# Designing a minibinder for ribonuclease VapC

The target is the bacterial ribonuclease VapC.

Target sequence: MIVVDASVLANALADDSDDGERARARLLSENRLVAPELIDVEVASVFRRRWLAGDLDEERLALAIEDLAAVGIERMPMRQLMSRVIDLRRNVTPYDAVYVALAEVLGCSLLTADQRLALAPGPRCEIEALTSRR

Starting binder sequence: DDVFSEDDEELIEILLEKAEDDEYLQDILKYIRKKFRKNDGDDKGKKYLRRMLRAIWLYFMMRRNGGGFYFYRRRRRRRRRRRRRRRRRRR

Predicted starting complex, target first:
């Protein structure tokens, strides 16, 4: 079981490079994938940014959003996490802290493509950075 | 890197394991692997092979929720024809 963030899921759904292949392999190797409900909005935000930058065309964007709805990831409510989210505020934004707090409550790792989050002080869960050679 | 990578090989091996009881997916995955290993350095062809792997990956990711992903996947692949057939709807 692992908590997945938007960076990894966006790569798995819409990236045709080594980063996408790595994300897909890692996600398929886990029996149970979990995320806060926020993940759907955050993945859409990542797709929008990539589309604005010319890195994701309109057709691929539309297909990736449909795939996001279909992928077997368990979405979890965030309300009970907010006290811990605020406790992390010194070094972790609330957007990232909800993933950290969920991983802490579930007693599992957080999977991210963001090296800075993986190195942030404050979290009490293991954080696995998928793009470690970058 | 656009060369057949360890990431490509790892994904194919995991997909072959997941497809152990599916002879048609086994044949498709072995064909894709053969094409990767014979890679002529064609960047465009490599991207098409990776997109085929992603479609198979999505098939397994959808199976985590049972049969629901199968129906969504079929509708998506018929999206152009679905627009023409979405006239009146009745429950």
């Amino acid at each position: 079981m692992i908590v997945v963030d938007a960076s990894v899921l966006a790569n798995a759904l819409a990236d045709d490079s080594d980063d996408g292949e790595r994300a897909r392999a890692r996600l398929l190797s886990e029996n149970r994938l979990v995320a806060p409900e926020l993940i759907d909005v955050e993945v859409a935000s990542v797709f929008r940014r990539r589309w604005l930058a010319g890195d994701l065309d309109e057709e691929r964007l539309a297909l990736a959003i449909e795939d996001l709805a279909a992928v077997g990831i368990e979405r979890m409510p965030m309300r009970q996490l907010m006290s811990r989210v605020i406790d992390l505020r010194r070094n972790v934004t609330p957007y990232d802290a909800v993933y950290v707090a969920l991983a802490e409550v579930l007693g599992c790792s957080l999977l991210t493509a963001d090296q800075r989050l993986a190195l942030a002080p404050g979290p009490r869960c293991e954080i696995e950075a998928l793009t470690s050679r970058r | 890197d656009d060369v057949f990578s360890e990431d490509d090989e790892e994904l194919i091996e995991i997909l072959l394991e997941k497809a152990e009881d599916d002879e048609y997916l086994q044949d498709i995955l072995k064909y894709i692997r053969k094409k990767f290993r014979k890679n002529d350095g064609d960047d465009k062809g490599k991207k098409y092979l990776r997109r085929m792997l992603r479609a198979i990956w999505l098939y397994f990711m959808m199976r985590r929720n049972g049969g629901g992903f199968y129906f969504y996947r079929r509708r998506r692949r018929r999206r152009r024809r679905r627009r023409r057939r979405r006239r009146r709807r009745r429950r």

Every structure and outcome here comes from computer prediction, not from a laboratory assay.

## Round 1: L11P/M61W

Does L11P/M61W improve or worsen predicted binding? It worsens it sharply, so the starting design remains the baseline.

The binder's L11, in helix 1, lies against target E21, R24 and A25, while its M61, in helix 3, meets target L28 and V71. The variant cannot be placed reliably on the target. Proline may disrupt the helix and tryptophan may be too bulky, but either could be responsible.

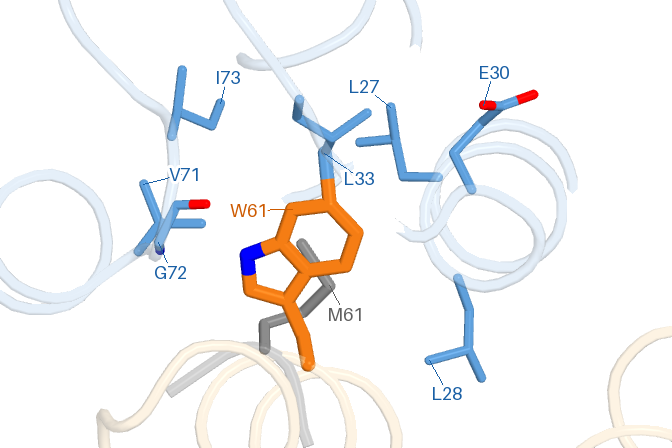
M61W near target L28, V71 and G72, with the old side chain gray, the new one orange and target residues blue, as in all the close-ups. Dashes in these pictures mark polar contacts in a single prediction; the text goes by what most predictions agree on, which may be fewer bonds.

## Round 2: I14F/K47R/R50Q

If the baseline acquires I14F/K47R/R50Q, which way does predicted binding move? Steeply downward, and the baseline stays.

Binder I14 rests on target A25 and L28, and binder K47 touches target D16. The binder's R50 forms a salt bridge with target D18 and a hydrogen bond to the D16 backbone. No dependable complex emerges after the substitutions. Glutamine cannot supply that salt bridge, and phenylalanine may crowd the contact in helix 1.

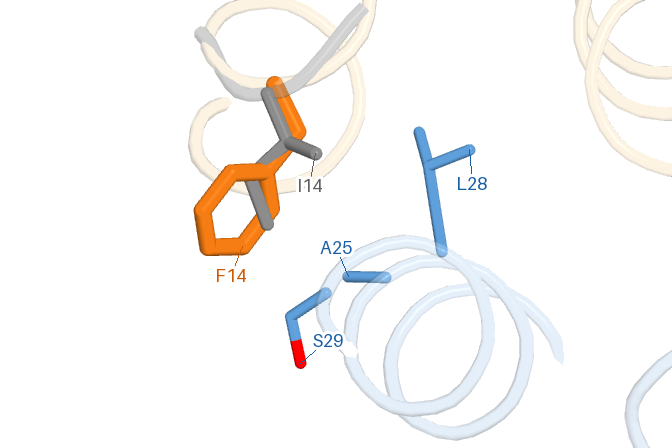
I14F beside target A25, L28 and S29.

## Round 3: W57R/R79K

What is the predicted verdict on W57R/R79K? Unfavorable: much weaker binding, so neither substitution is kept.

Binder W57, in helix 3, nestles among target A12, L13, R24, L27 and L28 and hydrogen-bonds to the R24 backbone. The variant's position on the target is uncertain. Since binder R79 has no stable contact, the likelier cause is replacing a broad aromatic ring with a charge in a largely nonpolar site.

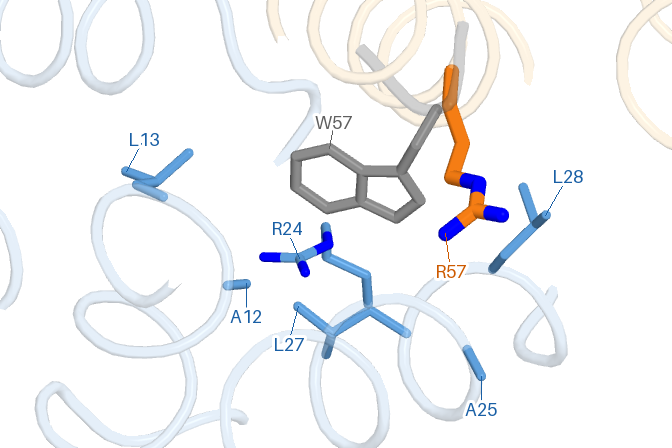
W57R among target A12, L13, R24, L27 and L28.

## Round 4: I14V/F60L

Does I14V/F60L cost any predicted binding? No, it gains binding and becomes the baseline.

Binder V14 keeps isoleucine's contact with target L28 but trades A25 for S29. In helix 3, binder F60 only grazes target L28, whereas L60 settles against it. Binder M61 also reaches target L27, though it loses a backbone hydrogen bond to G72. Smaller nonpolar side chains may fit better around target L28, but their separate contributions are unknown.

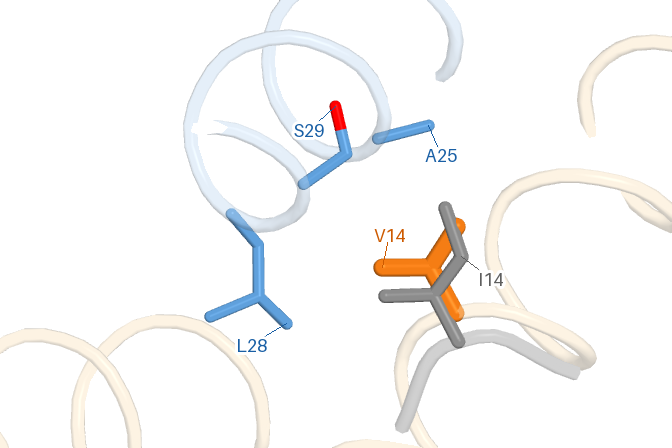
I14V next to target A25, L28 and S29.

## Round 5: D7G/K18S

Should D7G/K18S be considered a downgrade from the baseline? Yes, a large predicted downgrade, and it is dropped.

Binder D7 forms salt bridges with target R22 and R133, whereas G7 merely skims the surface. Binder S18 still touches target L28, as lysine does, but binder L15 loses that contact. Both substitutions lie in helix 1, and because glycine and serine favor helices only weakly, they may loosen it.

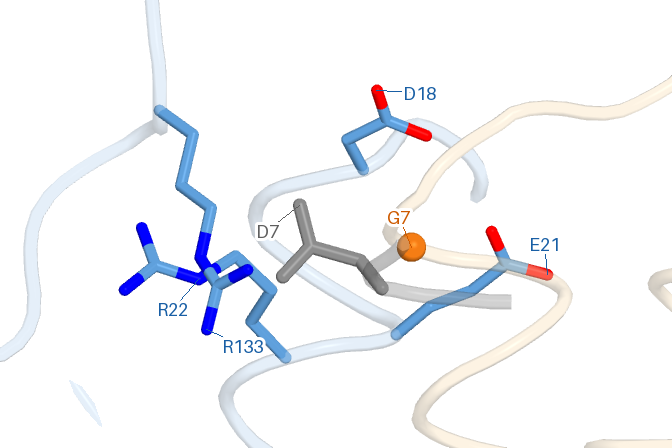
D7G near target D18, E21, R22 and R133.

## Round 6: K38E/M62V

Does K38E/M62V strengthen or weaken predicted binding? It strengthens it, and both substitutions join the baseline.

Binder position 38, in helix 2, has no lasting target contact with either charge. Binder V62 touches target A70, just as methionine does. The visible gain is in helix 4, where binder Y70 now hydrogen-bonds to the side chain and backbone of target D67. This may outweigh the loss of two salt bridges to target R133, though it cannot be traced to either substitution alone.

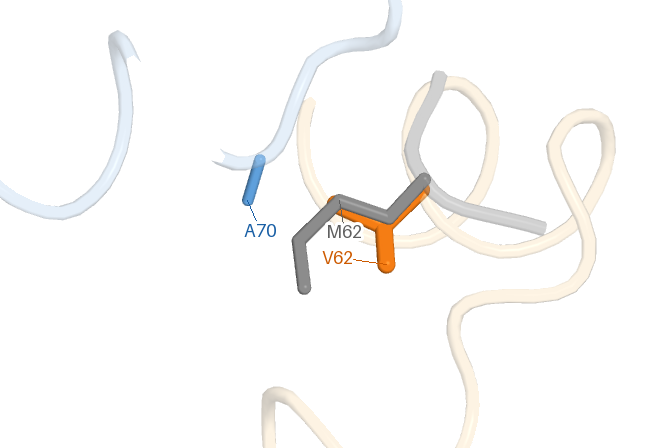
M62V beside target A70.

## Round 7: D7A/R77N

Suppose the baseline takes on D7A/R77N: where does predicted binding go? Probably nowhere; it stays about flat, and the baseline is unchanged.

Binder A7 gives up the salt bridge to target R22 but no longer holds a negative charge beside target D18. In helix 4, binder N77 replaces a salt bridge to target E66 with a hydrogen bond. Losses and gains may cancel, or both may be small.

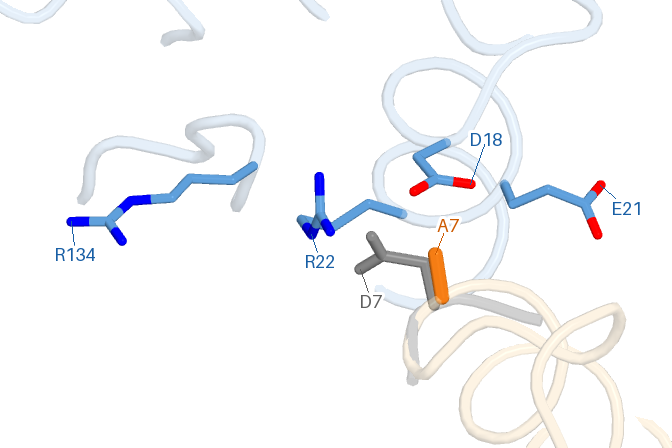
D7A near target D18, E21 and R22.

## Round 8: L53F/R64H

How does the prediction judge L53F/R64H? Unfavorably, with far weaker binding, so the pair is discarded.

In helix 3, binder L53 only brushes target E21, while binder R64 hydrogen-bonds to the backbone of target L27, L28 and E30. The variant finds no trustworthy binding position. Histidine probably lacks the reach and the hydrogen-bond donors to replace arginine, although the larger F53 could also interfere.

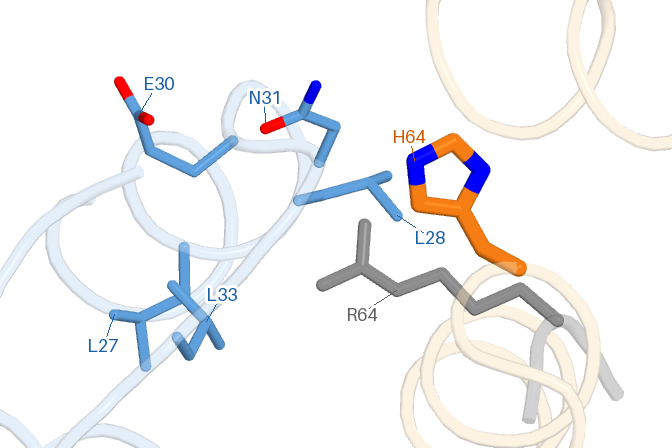
R64H near target L27, L28, E30 and N31.

## Round 9: R80E/R83A

Is there a predicted binding cost to R80E/R83A? No cost; binding holds, but without a gain the baseline stays.

Neither position in the binder's helix 4 contacts the target consistently, before or after, which probably explains the tolerance. Binder R82 picks up a salt bridge with target E59, to no evident benefit.

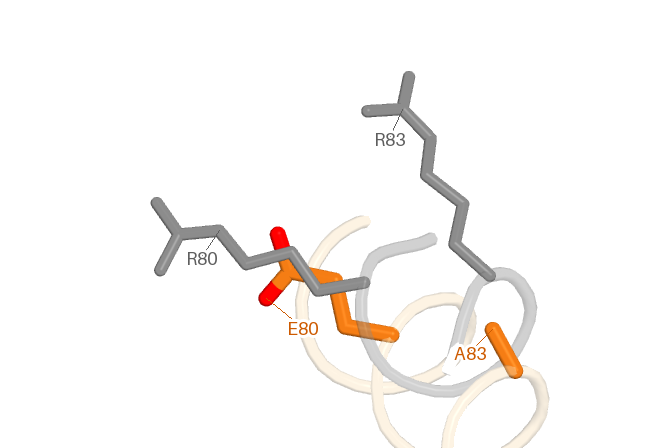
R80E and R83A, with no target residue close enough to be drawn.

## Round 10: L11K/R50L

Does L11K/R50L count as a downgrade? Yes, a severe one in the prediction, and it is not kept.

The binder's L11 covers target A25 and parts of E21 and R24, and its R50 pairs with target D18. The variant has no reliably modelled placement. It puts a charge on a nonpolar contact and a nonpolar side chain against an acidic loop, and either mismatch could be enough.

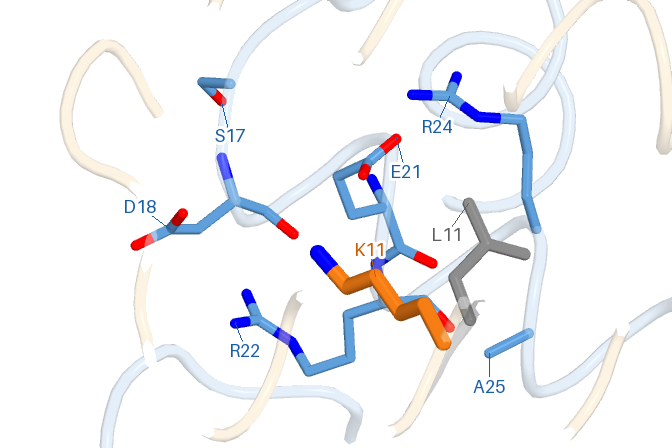
L11K near target E21, R24 and A25, with the variant laid onto the earlier design's pose.

## Round 11: L58A/R64L

Is predicted binding better or worse with L58A/R64L? Much worse, so the baseline stands.

Binder L58, in helix 3, leans on target D67, which A58 scarcely reaches. Binder L64 loses arginine's hydrogen bonds to the target backbone and only grazes L28. Binder Y70 also lets go of target D67. Together with round 8, this suggests that arginine matters at position 64, though neither round tests it alone.

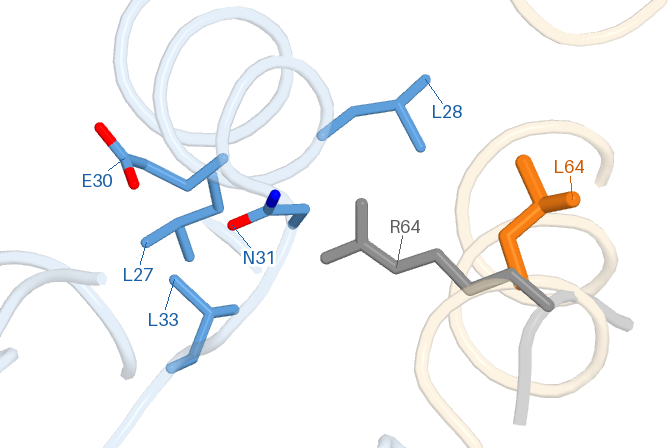
R64L near target L27, L28, E30 and N31.

## Round 12: L11F/R50K/Y70D

In which direction would L11F/R50K/Y70D move predicted binding? A long way downward, and none of the three is carried forward.

Binder F11 keeps leucine's contacts. Binder K50 preserves the salt bridge to target D18 but loses the hydrogen bond to the D16 backbone, so charge alone does not reproduce arginine's contacts. Binder D70 loses tyrosine's hold on target E66, D67 and A70, plausibly because the two acidic residues repel it.

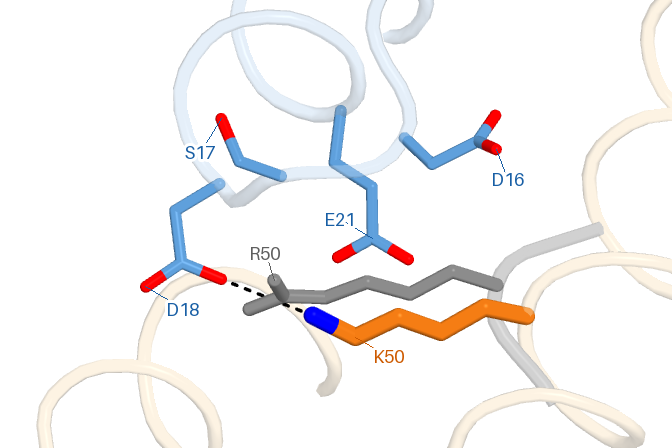
R50K beside target D16, S17, D18 and E21.

## Round 13: D7A/G45K/R51S

What is the verdict on D7A/G45K/R51S? Favorable: stronger predicted binding, making this the new baseline.

Binder A7 touches target D18 and R22 without aspartate's charge. In helix 3, binder S51 sacrifices a salt bridge to target D16 but removes a positive charge near target R60, and binder R50 gains a salt bridge to target E21. Binder position 45 stays clear of the target, though lysine may steady the helix better than glycine. D7A also appears in the neutral round 7, so it cannot simply take the credit.

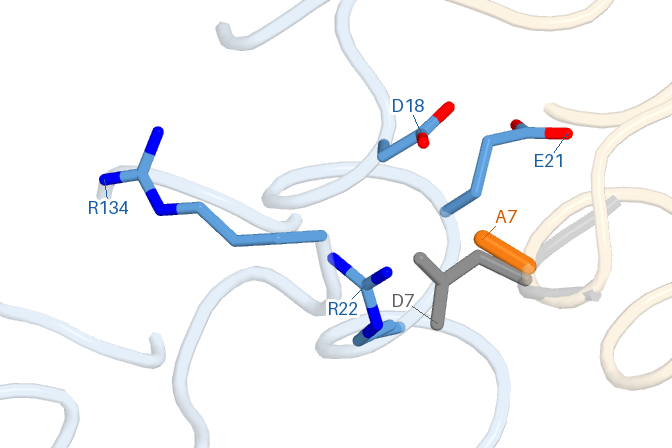
D7A beside target D18, E21 and R22.

## Round 14: K47R/L53H/R54S

Does K47R/L53H/R54S sacrifice predicted binding? Yes, a great deal is lost, and the baseline is retained.

All three substitutions lie in the binder's helix 3. Its R47 loses a marginal contact with target D16, and its H53 gains a hydrogen bond to target E21. Binder S54 loses arginine's salt bridge to target D16 and most of its contact with target R24. With binder R51 already gone, losing this remaining bridge to D16 may be especially costly.

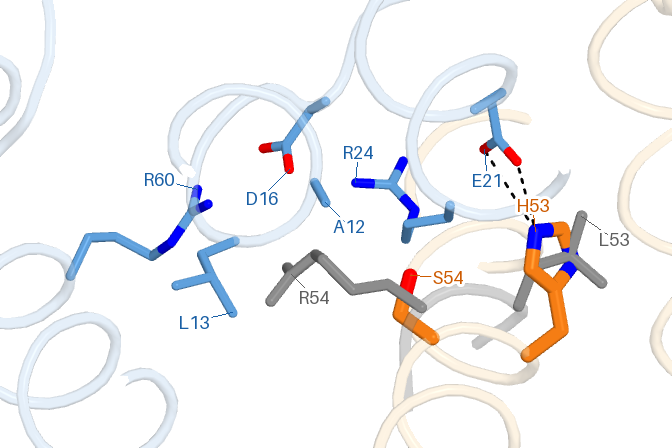
R54S and L53H near target D16, E21, R24 and R60.

## Round 15: L11I/W57M

Would L11I/W57M be a step down from the baseline? Yes, a large predicted step down, so it is set aside.

Binder L11 lies along the target's E21 to A25 stretch, and binder W57 fills the site by target A12, L13, R24 and L28. Both replacements are nonpolar, yet no convincing complex forms. Methionine lacks tryptophan's broad ring and its NH donor, while isoleucine branches closer to the backbone than leucine. Shape therefore seems to matter at one or both positions.

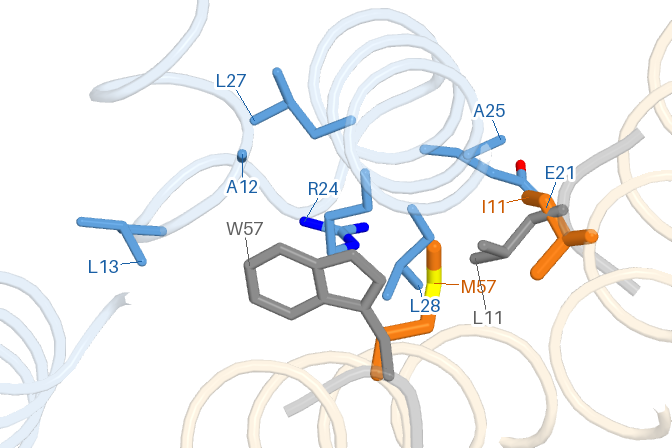
W57M and L11I near target A12, L13, E21, R24, A25 and L28.

## Round 16: A7K/R82Y

Does A7K/R82Y help or hurt predicted binding? It hurts it badly, and the baseline stays.

Binder K7 keeps alanine's contacts but brings a positive charge close to target R22. In helix 4, binder Y82 loses arginine's salt bridge to target E59, and binder E6 also loses its bridge to target R133. Repulsion and lost charge pairs could both contribute.

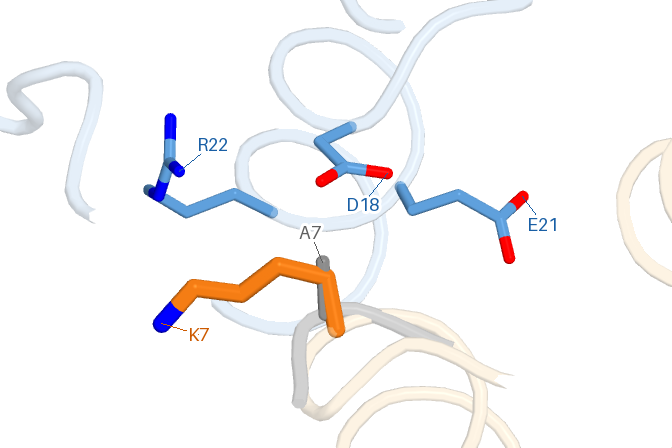
A7K near target D18, E21 and R22.

## Round 17: A7L/R74N

If A7L/R74N enters the baseline, which way does predicted binding shift? Downward, so the pair is not adopted.

Binder L7 touches the same target residues as alanine, D18 and R22, but binder S5 loses its hydrogen bond to D18 and binder E6 its bridge to target R133. Leucine's bulk may displace these neighbors. In helix 4, binder N74 also gives up arginine's salt bridge to target D67.

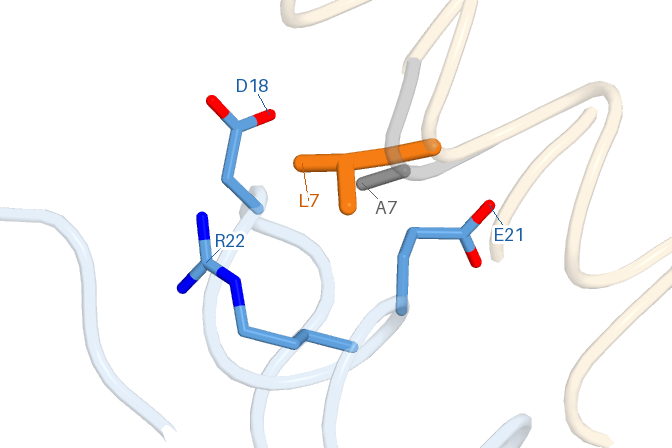
A7L near target D18, E21 and R22.

## Round 18: S5T/L58E/R77A

What does the prediction make of S5T/L58E/R77A? It is unfavorable, with much weaker binding, and all three are dropped.

Binder T5, in the opening loop, preserves the hydrogen bond to target D18. Binder E58 replaces leucine with a negative charge against target D67, and binder A77 loses the salt bridge to target E66. Repulsion at position 58 is the stronger suspect, since round 7 tolerates losing that bridge, albeit with a hydrogen bond in its place.

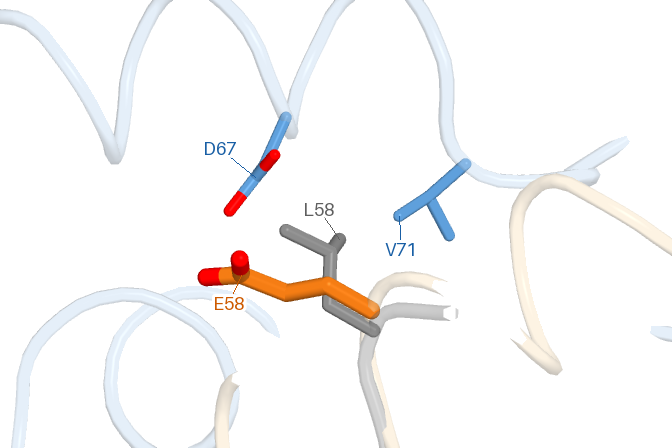
L58E beside target D67 and V71.

## Round 19: R54E/R81K/R82N

Does R54E/R81K/R82N cost any predicted binding? Yes, the loss is large, and the baseline is unchanged.

Binder E54 gains salt bridges with target R24 and R60 but now faces target D16 with a like charge. The bridge to target E59 passes from binder position 82 to K81. The new charge pairs make this a hard result to explain from contacts alone, but as in round 14, pairing with target D16 may be what matters.

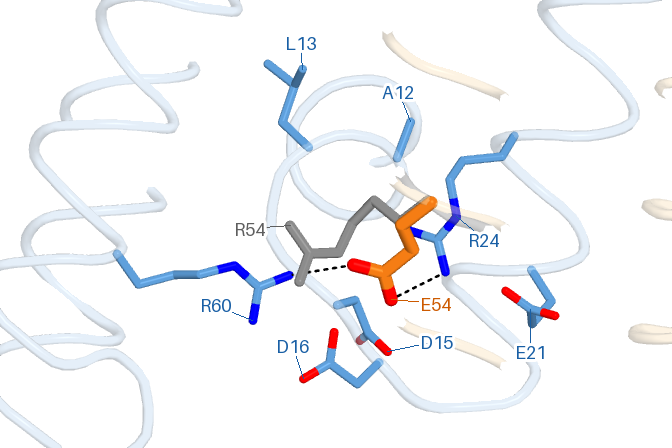
R54E among target D16, R24 and R60.

## The best design

The best design comes from round 13 and carries D7A/I14V/K38E/G45K/R51S/F60L/M62V. Its interface is modelled with confidence, and its predicted binding is far stronger than that of the starting design.

Final binder sequence: DDVFSEADEELIEVLLEKAEDDEYLQDILKYIRKKFRENDGDDKKKKYLRSMLRAIWLYLMVRRNGGGFYFYRRRRRRRRRRRRRRRRRRR

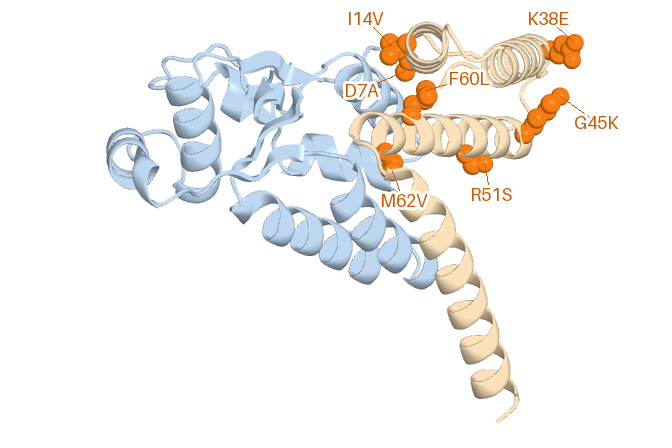
The whole final complex, with the target pale blue, the binder pale orange and the side chains that differ from the start as orange spheres.

## What this target wants from a binder

Every round changes several residues, so these preferences are inferences. The predictions favor a nonpolar center built around target A12, L13, A25 and L28. The binder supplies it with tryptophan at 57, leucine at 11, and moderately sized side chains at 14, 60 and 61.

Around that center, they favor binder arginines at 50 and 54 for the target's acidic D16 and D18, and at 64 for the backbone near target L28 and E30. Target E66, D67 and A70 suit binder L58, V62, Y70 and R74. At binder position 7, between target D18 and R22, small and uncharged alanine fits well, while positions 80 and 83 tolerate change.

The predictions argue against proline or glycine in helix 1, charges in the nonpolar center, long side chains at binder position 7, and acidic residues facing target D16 or D67.